# Side-chain choices in a minibinder for the ribonuclease P protein

The chemical problem at this site is that grease and positive charge sit side by side. The target, the protein component of bacterial ribonuclease P, presents phenylalanines, valines and leucines among many arginines. A binder has to cover nonpolar surface without stranding those charged groups away from water or a partner.

Target sequence: MKRRFRLRHRSDFERVRRAGKTIPHPLVLFVVAPNSLDTVRIGVVAGRVVGSAVQRNRAKRWLRACLQEFLPALPPGWDVVAFARRPIIEAGFWKTRAAVEESLKRAGLLPVNGKYERRLSE

Starting binder, a 73-residue helical miniprotein: HMTPEEKREAKEILRAFLLQQVEYVKKQGIEIPEDELRGEASEAEKQKYFRIMGEATDIDPLYIELVHLFLFQ

Here is the predicted structure of the unmutated complex.
Amino acid sequence: MKRRFRLRHRSDFERVRRAGKTIPHPLVLFVVAPNSLDTVRIGVVAGRVVGSAVQRNRAKRWLRACLQEFLPALPPGWDVVAFARRPIIEAGFWKTRAAVEESLKRAGLLPVNGKYERRLSE
Amino acid sequence: HMTPEEKREAKEILRAFLLQQVEYVKKQGIEIPEDELRGEASEAEKQKYFRIMGEATDIDPLYIELVHLFLFQ
């Protein structure tokens, strides 16, 4: 998945600060906030604390793949930022996926008891 | 809806995240404008801080600023 999402204006940051939620998890930290668009915008962050350049790119690819899988189930009009945490490297893809799913549920962006495997065939 | 308790927990986790980045940068021998950590920096000093942190951590400076705004506004 290739996204050219960027928060560029202070008004975007003020909206995230005012209305945003931070969802903690041992593998990933999510910040989600409503936006004024009819789309979902995604940011993925993996700083040098996480590991080597190869490890950071791998973590970013995992997080983007997970978010892309869940994207059809997300309501429009949200900015979603995922900050990779160091333990993600040893956790692997499947635990990362579980962390993303759990975090999106706690954020109120995925139904707690719903079916959302729609991306598999599309 | 976040409760007041959830908001406080979220702020503490963001603070811990930021401090981890700061510690990493200092361990690399990179000098950080310390006035920003005290909340009295000018806008120019804040932008210098965000740039230094972003370059050292490979995090887009806008996301460093986002975390900082959440913590220190």
């Amino acid at each position: 998945m290739k996204r050219r999402f960027r928060l560029r204006h202070r008004s975007d940051f003020e909206r995230v600060r005012r209305a945003g939620k931070t969802i903690p998890h041992p593998l990933v930290l999510f910040v989600v906030a409503p936006n004024s668009l009819d789309t979902v915008r995604i940011g993925v962050v993996a700083g040098r604390v996480v590991g080597s350049a190869v490890q950071r790119n791998r973590a970013k690819r995992w997080l983007r793949a997970c978010l892309q899988e869940f994207l059809p189930a997300l309501p429009p009009g949200w900015d979603v930022v995922a900050f990779a945490r160091r333990p993600i490297i040893e956790a692997g893809f499947w635990k990362t996926r579980a962390a993303v799913e759990e975090s999106l549920k706690r954020a109120g962006l995925l139904p707690v008891n719903g079916k959302y495997e729609r991306r598999l065939s599309e | 809806h976040m409760t007041p308790e959830e908001k406080r927990e979220a702020k503490e986790i963001l603070r811990a995240f930021l401090l981890q980045q700061v510690e990493y940068v200092k361990k690399q021998g990179i000098e950080i404008p310390e006035d920003e950590l005290r909340g009295e920096a000018s806008e120019a000093e804040k932008q210098k801080y965000f740039r230094i942190m972003g370059e050292a951590t490979d995090i887009d400076p806008l996301y460093i600023e986002l975390v900082h705004l959440f913590l220190f506004q």

Every structure and effect here is computed, and none is measured. Each mutant is built on and compared with the best design so far, called the reference.

## 1. Q73Y

With Q73Y, the binder is predicted to bind about equally well. Its C-terminal Gln73 rests against target Arg17, while Tyr73 reaches the same arginine through a backbone hydrogen bond. The ring brings no evident advantage at the chain end, and the starting design remains the reference.

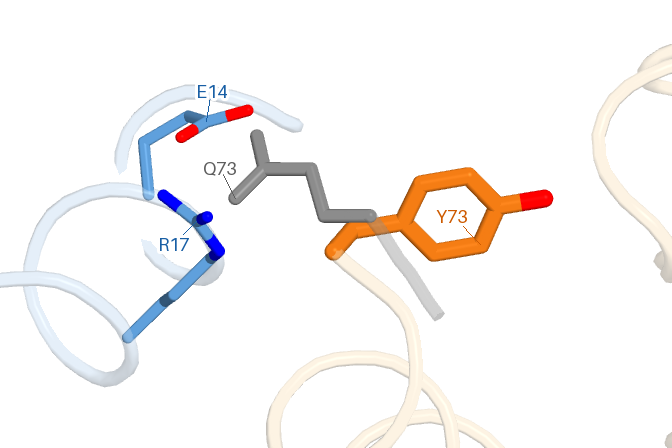
Q73Y beside target Glu14 and Arg17, with the old side chain gray, the new one orange and target residues blue. Throughout, dashed lines are the polar contacts of just the one model drawn; only those that persist from model to model count as bonds in the text.

## 2. A10N+L66E

Relative to the reference, A10N+L66E gives a far poorer predicted binder. Binder Ala10, in helix 1, normally touches target Thr22, and Leu66, in helix 4, touches target Val16. The mutant cannot be placed reliably on the target. Putting polar groups into these contacts may carry a desolvation cost, but neither substitution can be blamed separately.

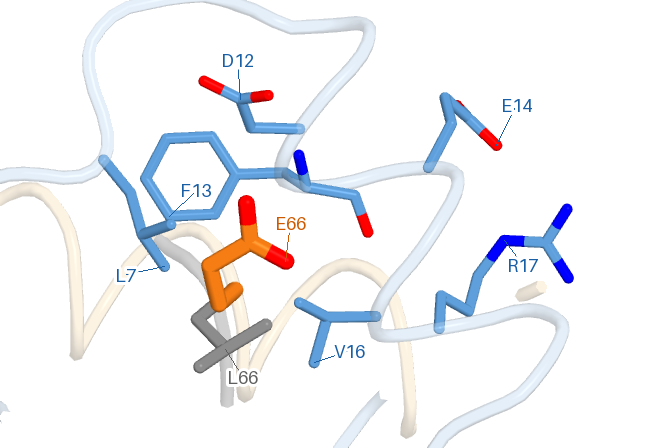
L66E laid onto the earlier design's pose, near target Leu7, Phe13, Val16 and Arg17.

## 3. L66R

Flagging L66R: probably far looser than the reference, by prediction. Replacing only the leucine that meets target Val16 is enough to leave the binding mode uncertain. A likely reason is that arginine brings charge to a nonpolar patch on an already positive protein.

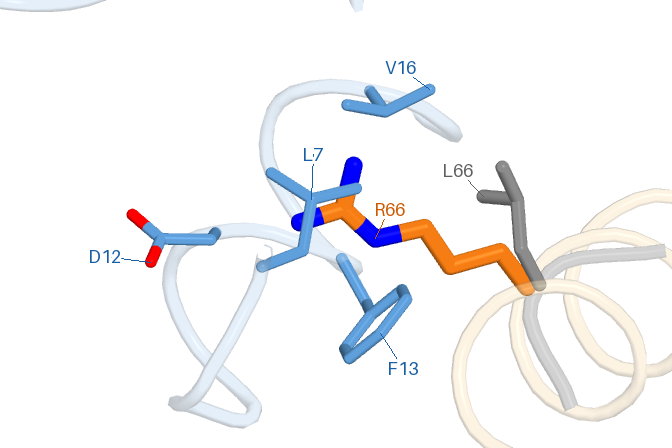
L66R superimposed on the earlier design's pose, with target Leu7, Asp12, Phe13 and Val16.

## 4. I13G

If I13G is made, the binder is expected to bind far better. Ile13 in binder helix 1 leans on target Pro24, which Gly13 only grazes. Elsewhere, binder Gln20 gains contact with target Arg86, binder Leu62 meets target Leu7, and binder Tyr63 hydrogen-bonds to that leucine's backbone.

Glycine usually costs helix stability, so the inference is that removing bulk lets the whole binder seat well enough to outweigh that cost. This mutant becomes the reference.

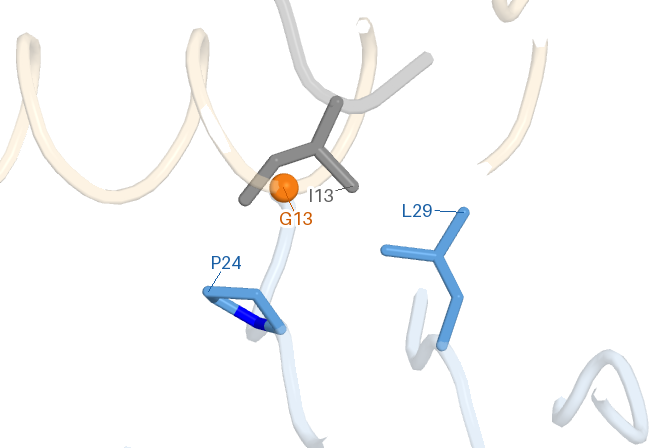
I13G next to target Pro24 and Leu29.

## 5. L14F

Compared with the reference, L14F makes a much poorer binder in the prediction. Binder Leu14, in helix 1, touches target Thr22, and Phe14 extends to target Leu29 and Val31 as well. However, binder Leu66 loses target Arg17, and binder Phe70 loses target Gly20. The ring may gain its local contacts by displacing helix 4.

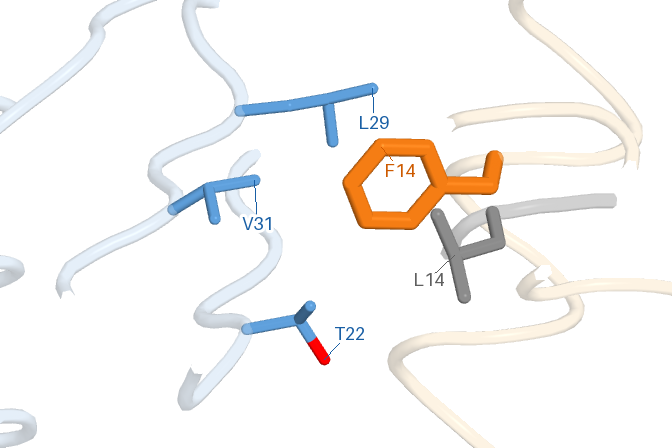
L14F with target Thr22, Leu29 and Val31.

## 6. E9K+E65H

The prediction for E9K+E65H: probably much looser than the reference. Binder Glu9, in helix 1, touches target Pro24 and forms a salt bridge with target Arg106. Binder Glu65, in helix 4, pairs with target Arg10 and lies against target Phe13. No dependable pose emerges for the mutant. Removing acids and adding a lysine plausibly spoils the charge match, though each substitution's share is unknown.

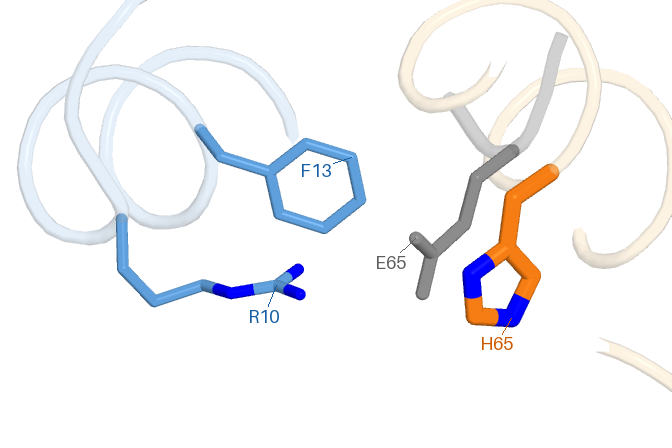
E65H overlaid on the earlier design's pose, beside target Arg10 and Phe13.

## 7. L66G+L69E

If L66G+L69E is made, binding is predicted to be far worse. In the reference, binder Leu66 nestles among target Leu7, Phe13, Val16 and Arg17, while binder Leu69, a turn later, also covers Phe13 and Arg17. The mutant's placement is uncertain. Together the substitutions probably strip helix 4 of much of its nonpolar face, and glycine may also weaken the helix.

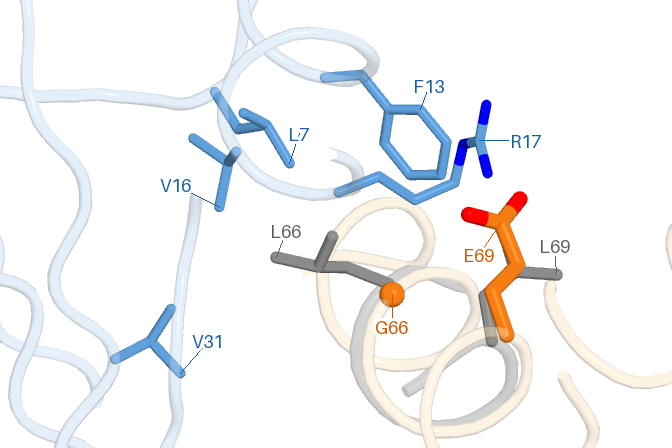
L66G+L69E laid onto the earlier design's pose, among target Leu7, Phe13, Val16, Arg17 and Val31.

## 8. A16E+L62E

Relative to the reference, A16E+L62E yields an equivalent predicted binder. Binder Ala16, in helix 1, hardly reaches target Arg85, whereas Glu16 forms a salt bridge with it. In helix 4, Glu62 keeps the leucine's contact with target Leu7.

Binder Glu43 also pairs with target Arg10, binder Tyr63 shifts from target Leu7 to Phe5, and binder Gln20 leaves target Val49. The gains and losses seem to cancel, and neither substitution is kept.

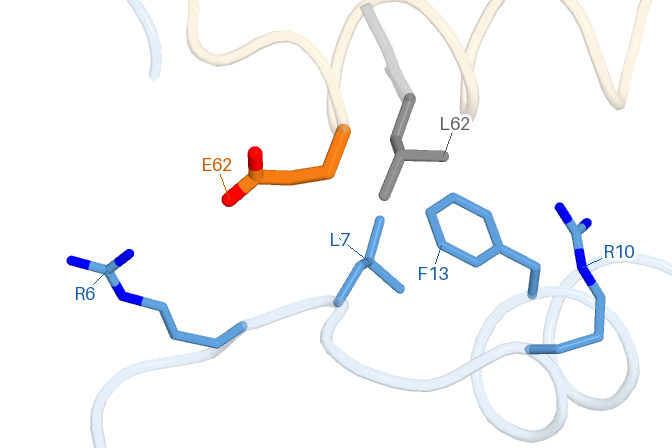
L62E with target Arg6, Leu7, Arg10 and Phe13.

## 9. M2E

Flagging M2E: probably indistinguishable from the reference in modelled binding. Met2, in the binder's N-terminal loop, lies against target Lys21, while Glu2 merely brushes target Thr22. The methionine contact looks dispensable, and the acid finds no salt bridge to replace it.

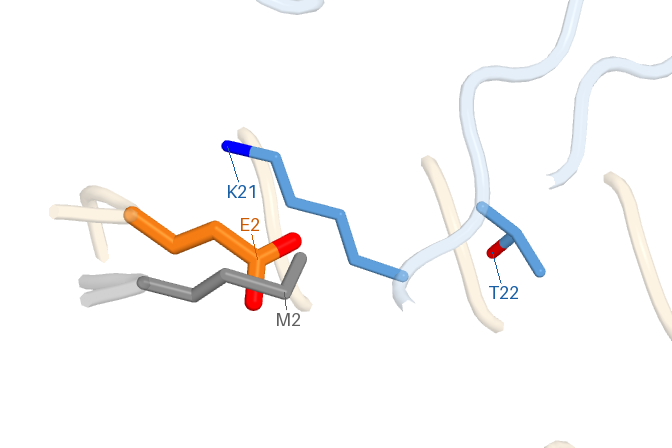
M2E near target Lys21 and Thr22.

## 10. E55Q

With E55Q, the binder is expected to bind equally well. Glu55 in binder helix 3 makes only glancing contact with target Arg48, and Gln55 has a backbone hydrogen bond to it. Such a bond needs no particular side chain, which may be why the charge matters little. The reference stands.

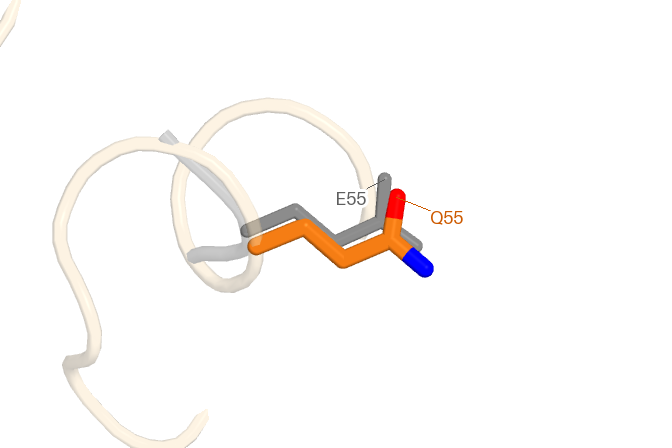
E55Q, with no target residue close enough to be drawn.

## 11. Q20E

Relative to the reference, Q20E makes a better predicted binder. Gln20 in binder helix 1 touches target Val49 and Arg86 and hydrogen-bonds to the Arg86 backbone. Glu20 gives up Val49, keeps the Arg86 interactions, and adds packing and a salt bridge with target Arg85.

Binder Leu14 and Leu62 pick up target Leu29 and Phe13 respectively, while binder Asp58 and Phe70 lose target Arg56 and Val31. The benefit probably comes from adding a complementary charge with almost no change in shape. Q20E is carried forward.

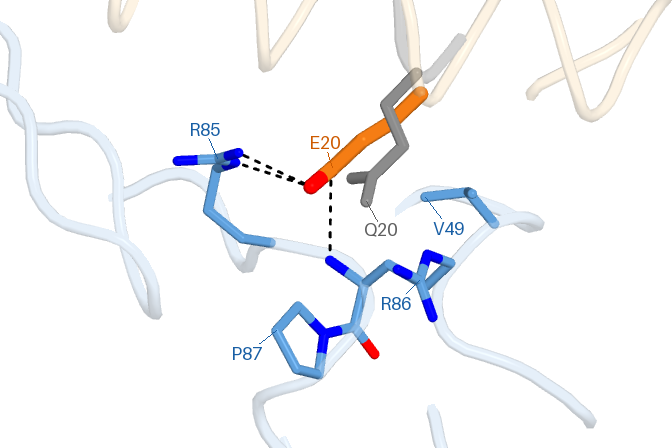
Q20E among target Val49, Arg85, Arg86 and Pro87.

## 12. L66F

The computed call on L66F: probably looser than the reference. Binder Phe66 retains the leucine's contacts with target Phe13 and Val16 but trades target Leu7 and Arg17 for Val31. Binder Ala10 regains target Thr22, and binder Asp58 regains target Arg56. Against that, binder Phe17, Leu62 and Tyr63 lose target Leu29, Leu7 and Val81 respectively. This patch appears to select for shape as well as hydrophobicity, and leucine stays.

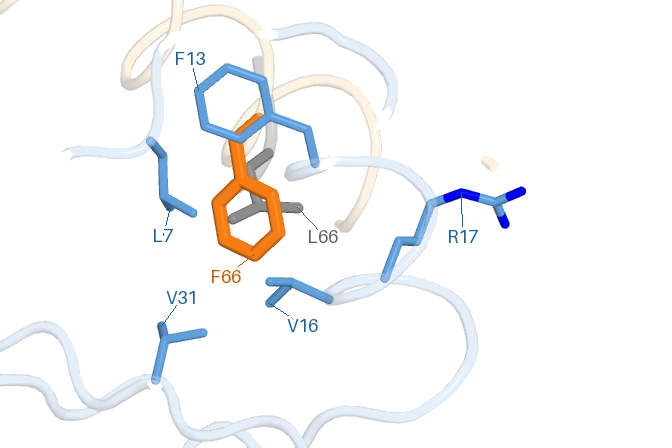
L66F with target Leu7, Phe13, Val16, Arg17 and Val31.

## 13. E36F+F70L

If E36F+F70L is made, the binder is predicted to bind better. Position 36, in binder helix 2, has no lasting target contact as either residue. In helix 4, Phe70 spans target Val16, Arg17, Gly20 and Thr22, whereas Leu70 settles on target Val16 and Val31.

Binder Ala10, Glu20 and Asp58 gain target Thr22, Val49 and Arg56 respectively, while binder Leu14, Leu62 and Leu66 lose target Leu29, Arg8 and Arg17. Leucine may fit the valines more neatly, but neither substitution is tested alone, so the credit belongs to the pair. Both enter the reference.

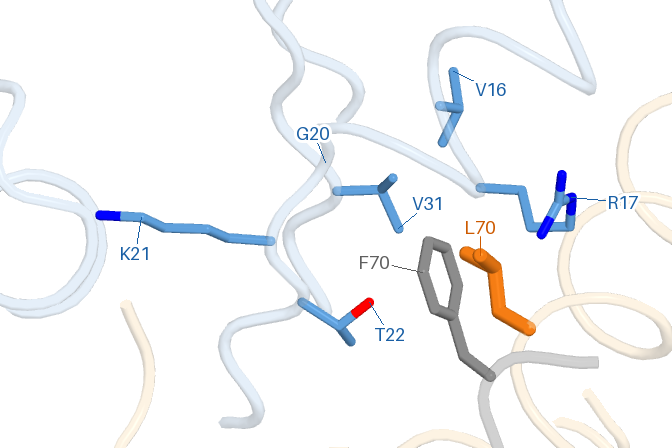
F70L beside target Val16, Arg17, Gly20, Thr22 and Val31.

## 14. K26R

Against the reference, K26R gives an equivalent binder in the prediction. Neither Lys26 nor Arg26, in binder helix 1, engages the target consistently. The charge is also unchanged, so a neutral result is unsurprising.

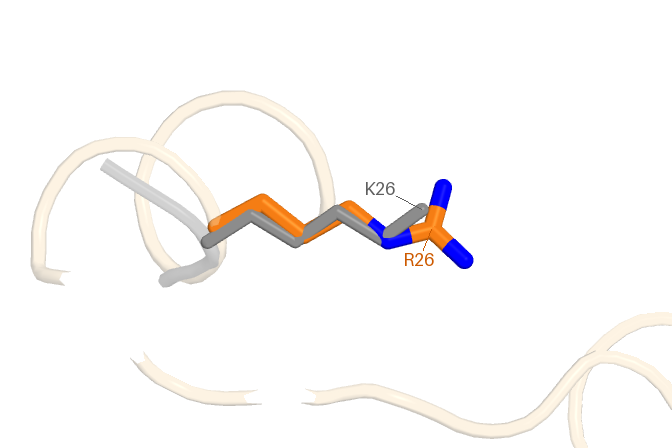
K26R, with no target residue near enough to show.

## 15. L62A

Flagging L62A: predicted binding is probably indistinguishable from the reference. Binder Leu62 touches target Leu7 and Phe13, and Ala62 keeps only Leu7, while binder Glu20 adds a salt bridge to target Arg86. Since glutamate is also tolerated here in mutant 8, position 62 seems much less demanding than position 66. The substitution is not kept.

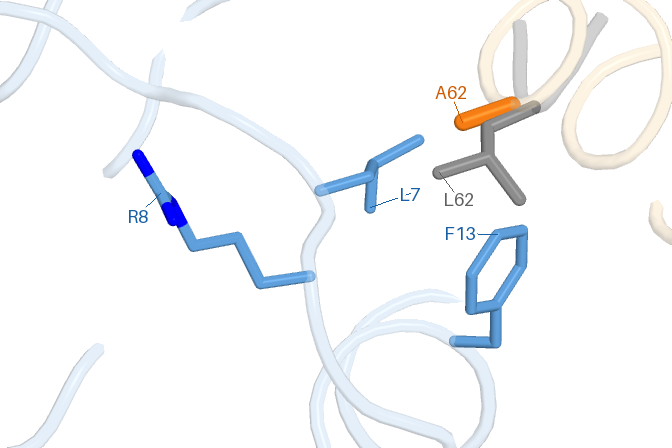
L62A near target Leu7, Arg8 and Phe13.

## 16. A56I+I59Y

If A56I+I59Y is made, the binder is expected to bind about as well. Position 56, in binder helix 3, keeps its backbone hydrogen bond to target Arg48. In the following loop, Ile59 covers target Val45 and Gly47, and Tyr59 adds target Ala46 and a hydrogen bond to the Gly47 backbone.

Binder Leu66 and Leu70 gain target Arg17, but binder Glu20 and Gln21 lose target Val49, and binder Tyr63 loses target Val81. It looks like an even trade, and the reference is unchanged.

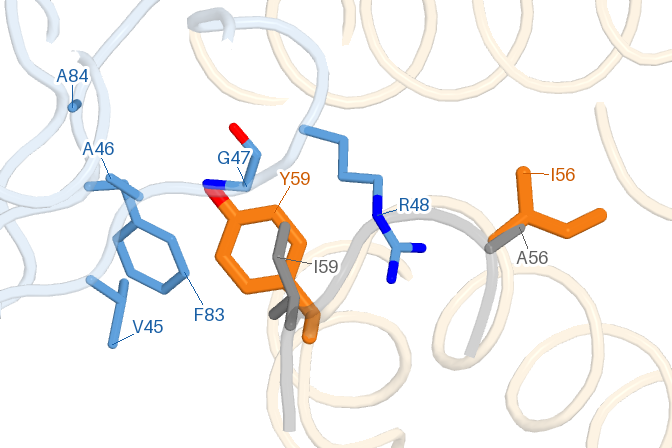
A56I+I59Y with target Val45, Ala46, Gly47 and Arg48.

## 17. D35S

Relative to the reference, D35S leaves predicted binding about the same. Asp35 sits in binder helix 2 without a persistent target contact, and Ser35 makes none either. An acid with no partner apparently contributes little here, even against so basic a target.

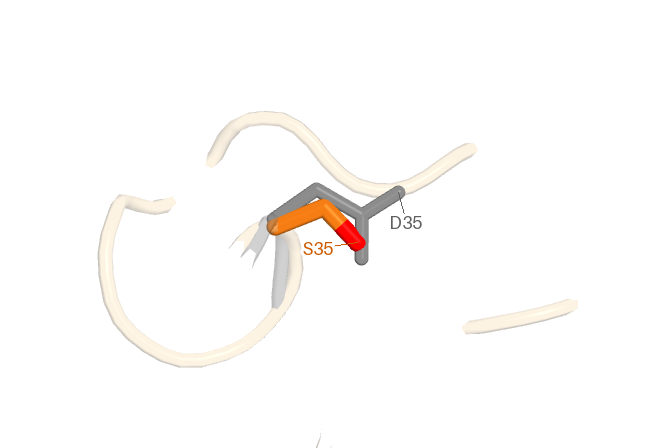
D35S, with no target residue within drawing distance.

## What the predictions favor

The best design overall is mutant 13, which carries I13G+Q20E+E36F+F70L. It has a confidently modelled interface and is predicted to bind far better than the start.

Final sequence: HMTPEEKREAKEGLRAFLLEQVEYVKKQGIEIPEDFLRGEASEAEKQKYFRIMGEATDIDPLYIELVHLLLFQ

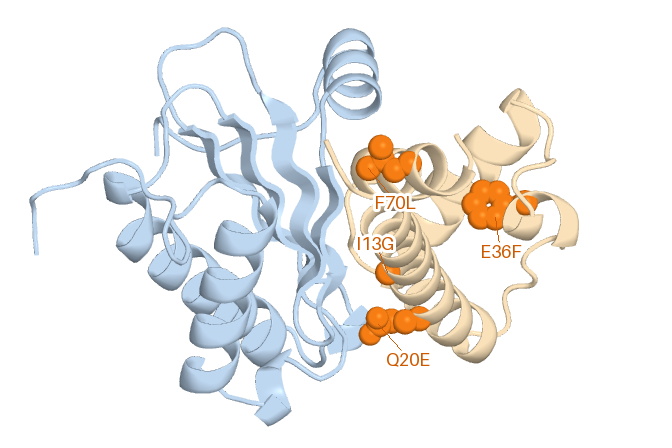
The whole final complex, with the target pale blue, the binder pale orange and side chains that differ from the start as orange spheres.

The predictions favor a leucine-rich face on binder helix 4. Leu66, Leu69 and Leu70 together cover target Leu7, Phe13, Val16 and Val31, with the clearest evidence for leucine at position 66. Binder Phe17, Tyr63 and Val67 gather on target Phe83, and the end of helix 3 makes backbone hydrogen bonds to target Arg48, although no mutant directly tests the need for these contacts.

On binder helix 1, they favor glycine over isoleucine at position 13 and leucine over phenylalanine at 14. Around the nonpolar center, they favor acids that reach particular arginines, most clearly binder Glu20 at target Arg85. Binder Glu9, Asp58 and Asp60 likewise pair with target Arg106, Arg56 and Arg6 respectively.

The predictions argue against charge at binder position 66, phenylalanine at 14 or 66, and replacing Glu9 and Glu65 together with lysine and histidine. The chain ends and positions 26, 35, 55 and 62 tolerate the substitutions tried. Judge any added contact by what happens across the whole interface, because a local gain often comes with a loss elsewhere.